# Binder design against a bacterial P-II family nitrogen regulator

The target is a bacterial P-II family nitrogen regulator.

Target sequence: MFQINAVLNPSVIDDVVQGLHDEKIHGITITNVVGKGCFNKENKLIEKVLIVIVVADTIHKEKAMEAIRANAQDIEHGTGKMWVTPVLEVERIRTGEKDLDALSFTTKKEVLHSEKVEVFSSIDTPSS

Starting binder, the first reference: SRDDDARILAGAEEARRLRRPGGERDRRRVEYFEELVREYLRRVDSGEDPEEARERALLAMRIILAVLERRLARAR

Computed backbone of the complex, before any changes:
Amino acid sequence: MFQINAVLNPSVIDDVVQGLHDEKIHGITITNVVGKGCFNKENKLIEKVLIVIVVADTIHKEKAMEAIRANAQDIEHGTGKMWVTPVLEVERIRTGEKDLDALSFTTKKEVLHSEKVEVFSSIDTPSS
Amino acid sequence: SRDDDARILAGAEEARRLRRPGGERDRRRVEYFEELVREYLRRVDSGEDPEEARERALLAMRIILAVLERRLARAR
């Protein structure tokens, strides 16, 4: 299991999220952050977006990373950074489901209720 | 394989056809894909193991062509 982290310009986020959805990668956590760039001579904090994705295996990791690369292209130089960390355990808090079961979505259960809003998130954020 | 080589080259040509003039982000996507193709071909030409570069180019091809086709469908 892997966690993919990407710090990106706000301008590419819609394309990146769409690319991830096209690859069937769900459970995307998005947060606004501030950062200081390598060549920021004014020492200003710059608004960025952090995307966090937990995936089950190497295949989904490679798909997610490529969707990010392909959709976050800037003029000749990437303006973002991406890194991967191992994930030892995953738990869906409400059900106690672990690891691969916690990462699966309810598509196989025929969606008993359509308003499923449970996603992988370490932050309780309002939807909108 | 030769089939993979042909698919990668055909994919690069198709990506160039699908990008719209004036579409800066689509232009950058195609350029990114073309860099992956050049790295694959460089490894083949130099005798380096090309497998990782080939697999990455094939994955990027699928993703980028899907993006470009969707954008054209939305533009009508």
């Amino acid at each position: 299991m892997f966690q993919i982290n990407a710090v990106l310009n706000p301008s590419v986020i819609d394309d990146v999220v769409q690319g991830l959805h096209d690859e069937k990668i769900h459970g995307i956590t998005i947060t606004n952050v501030v950062g200081k760039g390598c060549f920021n001579k004014e020492n200003k904090l710059i608004e960025k977006v952090l995307i966090v994705i937990v995936v089950a295996d190497t295949i989904h990791k490679e798909k997610a990373m490529e969707a990010i690369r392909a959709n976050a292209q800037d003029i000749e130089h990437g303006t973002g950074k991406m890194w991967v960390t191992p994930v030892l355990e995953v738990e869906r808090i409400r059900t106690g489901e672990k690891d691969l079961d916690a990462l699966s979505f309810t598509t196989k259960k025929e969606v008993l209720h359509s308003e499923k809003v449970e996603v992988f998130s370490s932050i309780d954020t309002p939807s909108s | 394989s030769r089939d993979d080589d042909a698919r990668i080259l055909a994919g690069a040509e198709e990506a160039r056809r699908l990008r719209r003039p004036g579409g800066e982000r689509d232009r950058r996507r195609v350029e990114y894909f073309e860099e992956l193709v050049r790295e694959y071909l460089r490894r083949v030409d130099s005798g380096e193991d090309p497998e990782e570069a080939r697999e990455r180019a094939l994955l990027a091809m699928r993703i980028i062509l899907a993006v470009l086709e969707r954008r054209l469908a939305r533009a009508r």

All structures here are computed models of target and binder, and all outcomes are predictions, not measurements.

## Mutant 1

The binder swaps are R to S at position 29, Y to L at 32, I to V at 63 and R to N at 71. Predicted affinity is lower. In the reference, R29 and R71 form salt bridges with target D15, Y32 hydrogen-bonds to target E66, and I63 rests against target E23, E66 and A67. The smaller replacements probably give up charge pairing and packing, but the mutant cannot be placed reliably.

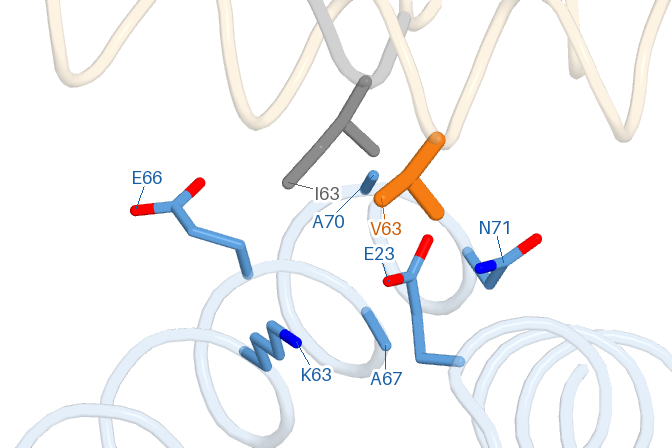
I to V at position 63 near target E23, E66 and A67, with the old side chain gray, the new one orange and target residues blue. Each close-up shows one of several predicted models, with close polar atoms joined by dashes; the description keeps to bonds found in a majority of the models.

## Mutant 2

Swapping Y to H at position 32, L to N at 59 and R to S at 70 makes predicted affinity much lower. Binder Y32 lay across target E66, R69, A70 and Q73, and L59 against E62, K63 and E66. Binder R70 touched target Q18 and paired with D22, a salt bridge serine cannot make. The new pose is uncertain.

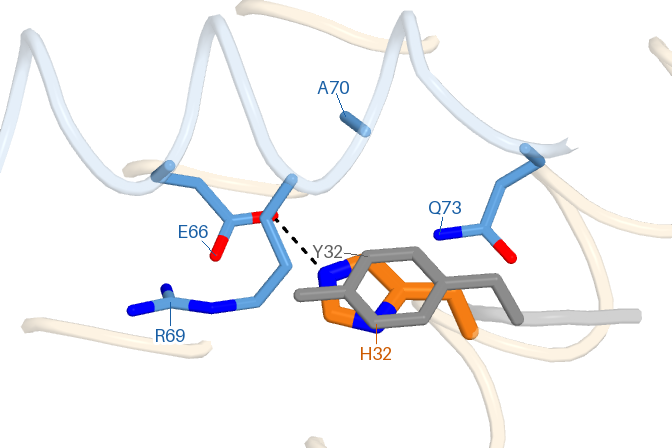
Y to H at position 32, with target E66, R69, A70 and Q73.

## Mutant 3

This mutant has E to T at position 24, R to A at 25, R to L at 28 and R to Q at 70. Predicted affinity is far lower, with no dependable pose. Binder R25 reached target D15 and the S11 backbone, R28 lay along the target's Q73–I75 loop, and E24 only grazed I75. Losing arginines, R70 among them, plausibly costs attraction to this acidic surface.

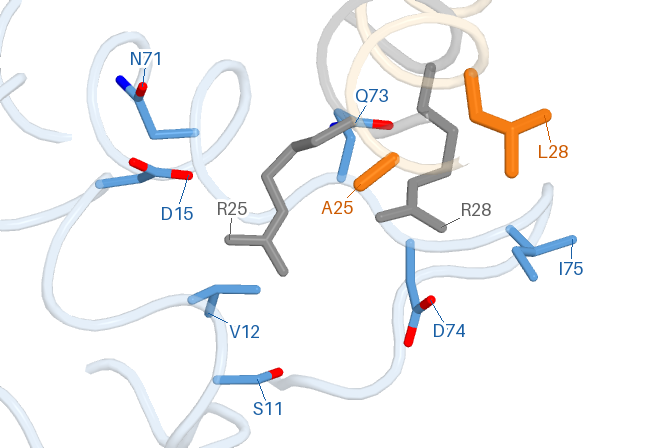
R to L at position 28 and R to A at 25, overlaid on the reference pose near target S11, D15 and Q73–I75.

## Mutant 4

With R to K at position 25 and L to F at 59, predicted affinity is lower. Lysine keeps the charge that paired with target D15 but has fewer hydrogen-bond donors, and phenylalanine may fit poorly against target K63 and E66. The model is too uncertain to tell.

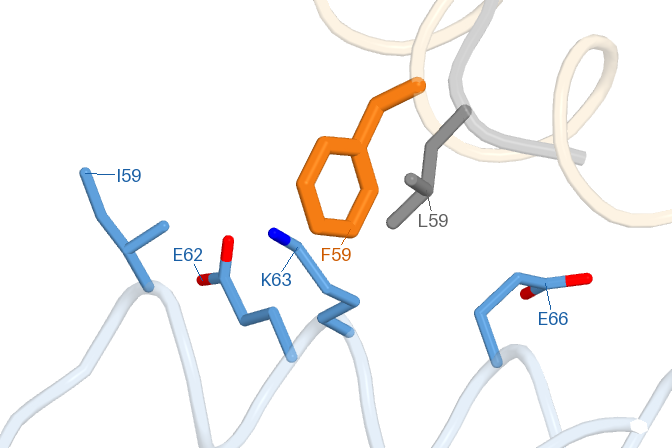
L to F at position 59, with target I59, E62, K63 and E66.

## Mutant 5

Predicted affinity for R to H at position 25 plus R to F at 29 is lower. Both arginines paired with target D15, and binder R29 also hydrogen-bonded to target N71 and the A70 backbone. Phenylalanine can replace none of these bonds, though no clear pose emerges to check against.

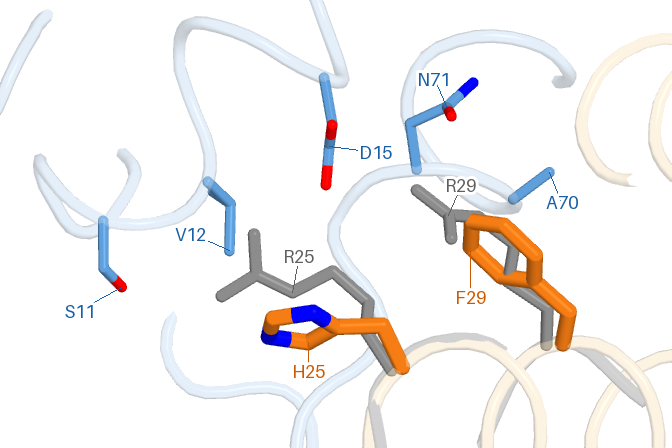
R to H at position 25 and R to F at 29, overlaid on the reference pose near target S11, D15, A70 and N71.

## Mutant 6

The swaps R to I at position 28 and R to M at 70 give much lower predicted affinity and an unresolved pose. Methionine is long and flexible like arginine, but has no charge to offer target D22. Isoleucine may also fall short of the target loop.

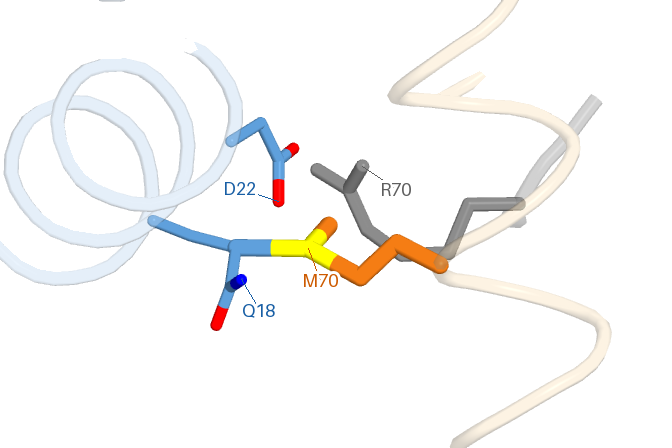
R to M at position 70, with target Q18 and D22.

## Mutant 7

Here the binder takes R to F at position 29, R to T at 62 and R to L at 70. Predicted affinity is sharply lower. These arginines paired with target D15, E23 and D22, respectively. Neutral replacements presumably leave those acids unpartnered, although their placement is unknown.

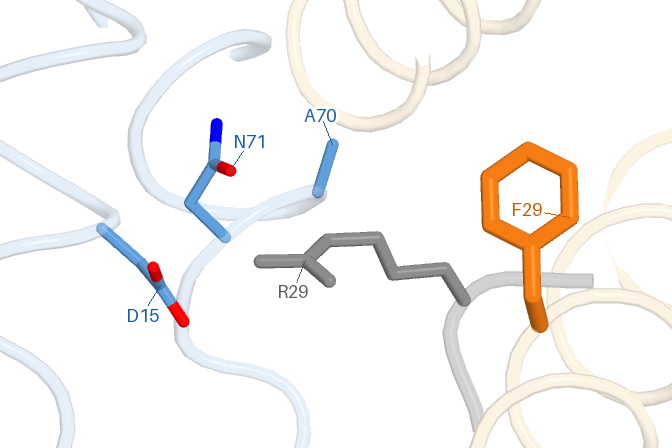
R to F at position 29, overlaid on the reference pose near target D15, A70 and N71.

## Mutant 8

Combining R to W at position 29 with L to H at 59 leaves predicted affinity lower, without a trustworthy pose. Tryptophan cannot supply the salt bridge to target D15, and histidine puts a polar ring where leucine lay against target E62, K63 and E66. Either could be responsible.

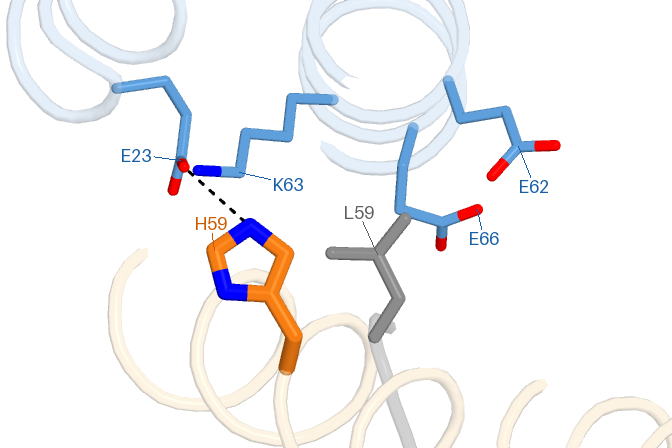
L to H at position 59, with target E23, E62, K63 and E66.

## Mutant 9

The swaps are E to L at position 24, R to E at 28, R to E at 70 and R to Y at 71. Predicted affinity is far lower. The model settles on no pose, but the old one would put the new glutamates near target D74 and D22, suggesting repulsion. Tyrosine also forfeits the charge pairing with target D15.

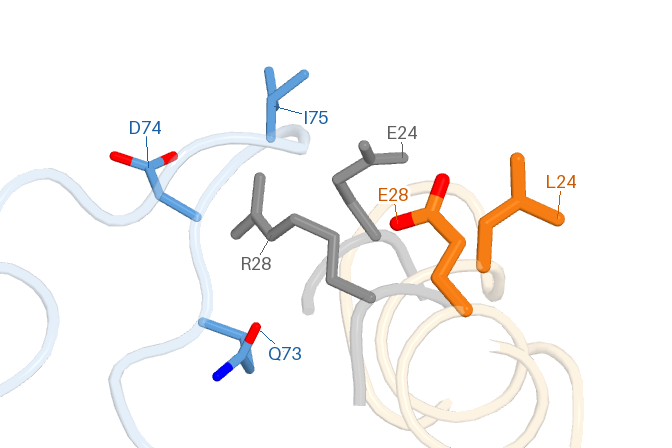
R to E at position 28 and E to L at 24, overlaid on the reference pose near target Q73, D74 and I75.

## Mutant 10

For R to H at position 25 with R to E at 29, predicted affinity is lower. Both former partners of target D15 are gone, and glutamate would likely repel it. The mutant's own contacts remain undetermined.

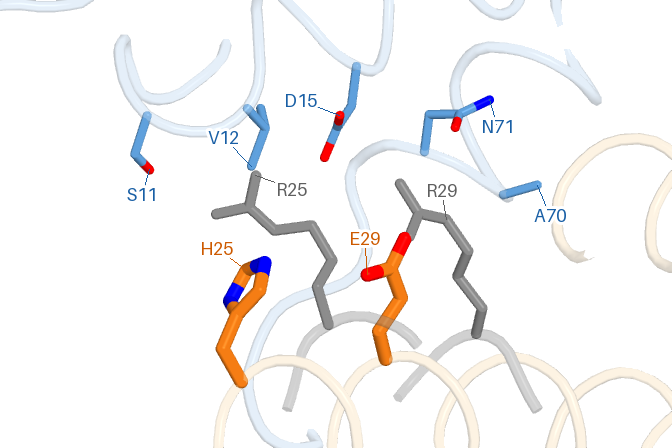
R to H at position 25 and R to E at 29, overlaid on the reference pose near target S11, D15, A70 and N71.

## Mutant 11

This mutant carries R to Y at position 28, R to N at 62, I to S at 63 and R to E at 70. Predicted affinity is much lower, and the placement unreliable. The swaps remove partners for target E23 and D22, along with hydrophobic bulk against target A67. So far, the large drops are exactly those that replace binder R70, which suggests it is an anchor, though it never changes alone.

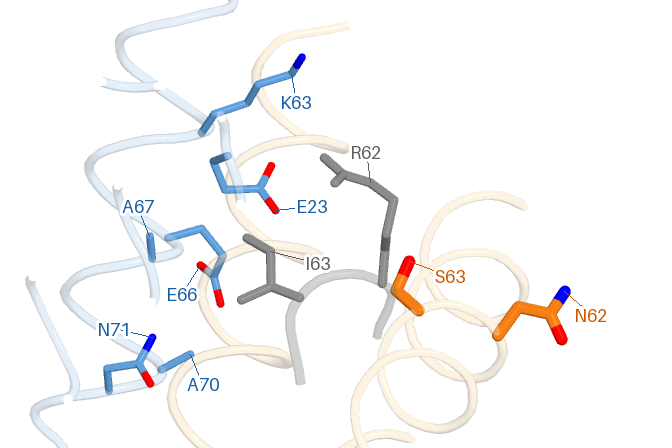
I to S at position 63 and R to N at 62, overlaid on the reference pose near target E23, K63, E66 and A67.

## Mutant 12

With D to P at position 3 and R to L at 25, predicted affinity is much higher. Binder L25 trades arginine's bonds to target S11 and D15 for packing against V12, Q73 and D74. Binder R28 loses touch with target D74, while R29 now lies against target D15 and N71 and hydrogen-bonds to the N71 backbone. Position 3 has no lasting target contact, so leucine's hydrophobic fit is the likelier cause, though it is not isolated. This mutant becomes the reference.

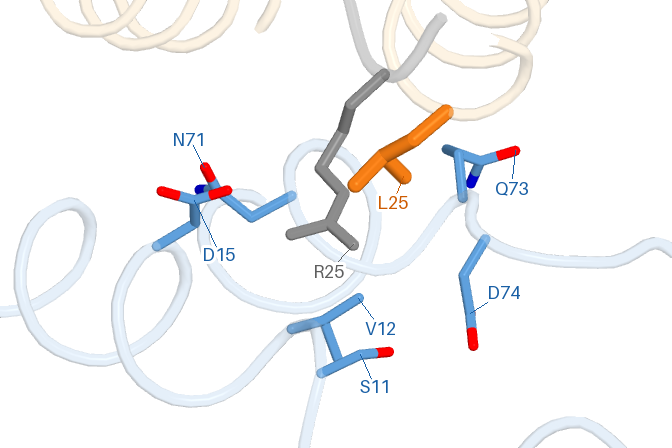
R to L at position 25, with target S11, V12, D15, Q73 and D74.

## Mutant 13

Swapping L to A at position 25, I to M at 63, R to Q at 70 and R to Q at 71 makes predicted affinity far lower than the new reference's. Alanine is probably too short to cover target V12, and the glutamines lack charge for target D22 and D15. Without a credible pose, methionine's fit cannot be judged.

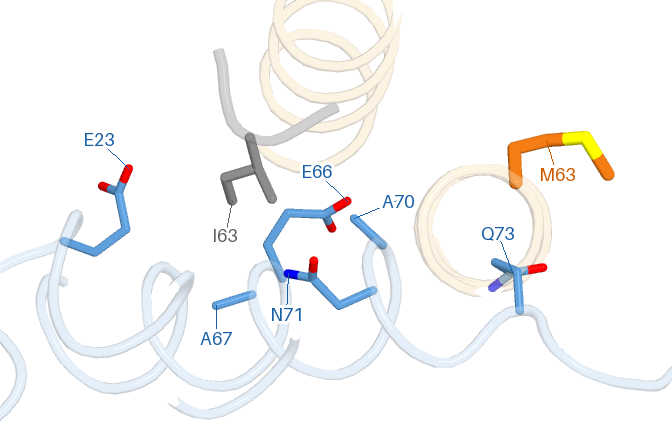
I to M at position 63, overlaid on the reference pose near target E23, E66, A67 and A70.

## Mutant 14

The swaps are L to R at position 25 and A to V at 60. Predicted affinity is much lower. The restored arginine only brushes the target patch that leucine occupied, while valine touches target E66 as alanine did. Binder R28, Y32 and I63 also lose packing with target Q73, E66 and A70, respectively. P3 is still present, which supports leucine as the source of the earlier gain.

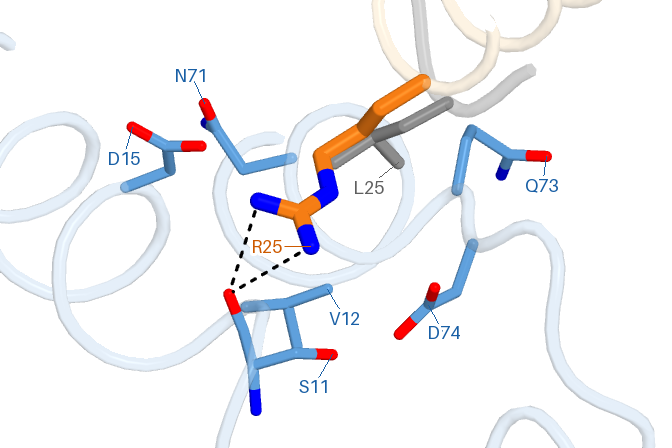
L to R at position 25, with target S11, V12, D15, Q73 and D74.

## Mutant 15

Predicted affinity for L to V at position 25, Y to I at 32 and R to K at 62 is far lower, with the pose in doubt. Valine has less reach toward target V12, and isoleucine lacks tyrosine's ring and its hydroxyl for target E66. These seem likelier causes than lysine, which keeps a charge for target E23.

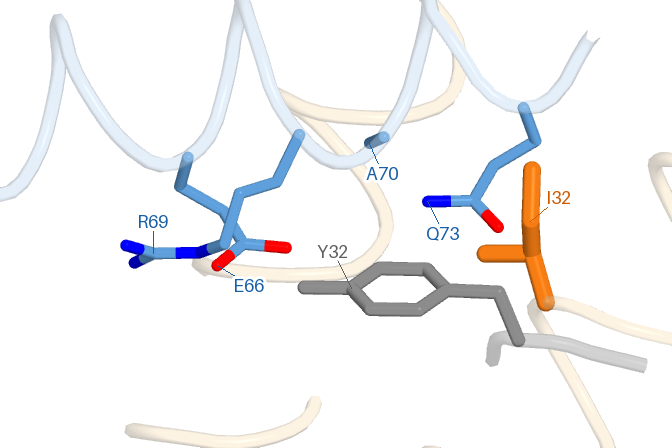
Y to I at position 32, overlaid on the reference pose near target E66, R69, A70 and Q73.

## Mutant 16

Combining A to V at position 60, V to T at 67 and A to L at 75 gives higher predicted affinity. Threonine, similar in shape to valine, stays against target D15 and adds a hydrogen bond to N71, a plausible source of the gain. Binder V60 still touches target E66, and L75 makes no lasting contact. Binder L59 gains target E23, while I63 loses A70. Since V60 is tolerated here, mutant 14 probably suffered from R25. All these swaps carry into the new reference.

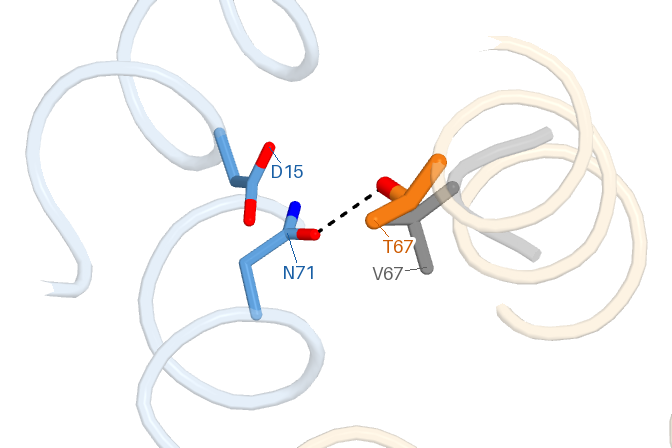
V to T at position 67, with target D15 and N71.

## Mutant 17

With R to A at position 19, L to V at 36, M to R at 61 and L to V at 72, predicted affinity is higher. None of these binder positions steadily touches the target before or after, so contacts do not explain the gain. The swaps are kept.

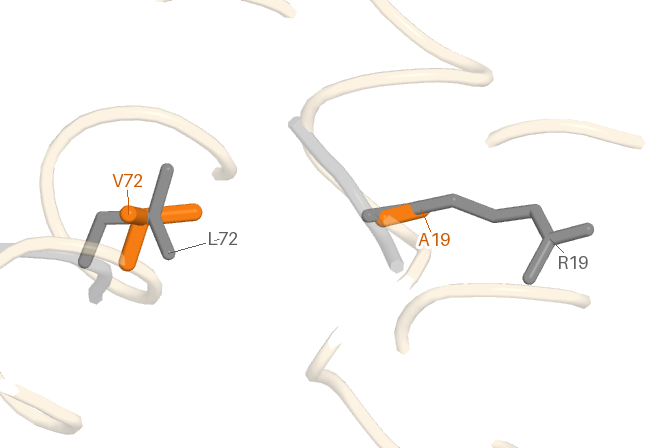
R to A at position 19 and L to V at 72, with no target residue close enough to draw.

## Final design

Mutant 17, which includes the swaps of mutants 12 and 16, is the best overall. Its modeled interface is confident, and its predicted affinity is much higher than the starting binder's.

Final sequence: SRPDDARILAGAEEARRLARPGGELDRRRVEYFEEVVREYLRRVDSGEDPEEARERALLVRRIILATLERRVARLR

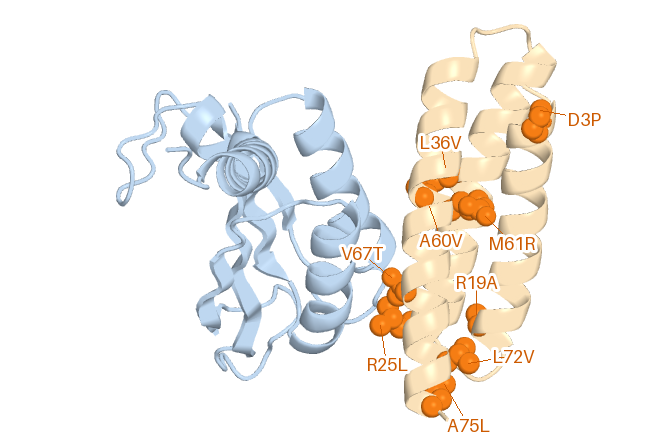
The final complex, with the target pale blue, the binder pale orange and side chains that differ from the start as orange spheres.

## What the target wants

The predictions favor positive charge facing the target's acids, supplied by the binder's second and third helices. Binder R70 pairs with target D22, R62 with E23, R56 with E66, and R29 with D15. In the final model, binder R74 also pairs with D15, while R71 no longer does.

Between these charges, the models favor close packing: leucine at binder position 25 against target V12 and the Q73–D74 loop, R28 along that loop, and aliphatic side chains at 59, 60, 63 and 64 against the target helix spanning K63 to A70. Hydroxyls suit binder positions 32 and 67, where tyrosine bonds to target E66 and threonine to N71.

The predictions argue against replacing binder R70 or R29, placing acids opposite target D15 or D22, putting charged or smaller residues at 25, and giving up Y32. Every mutant combines swaps, so these preferences for single positions remain inferences.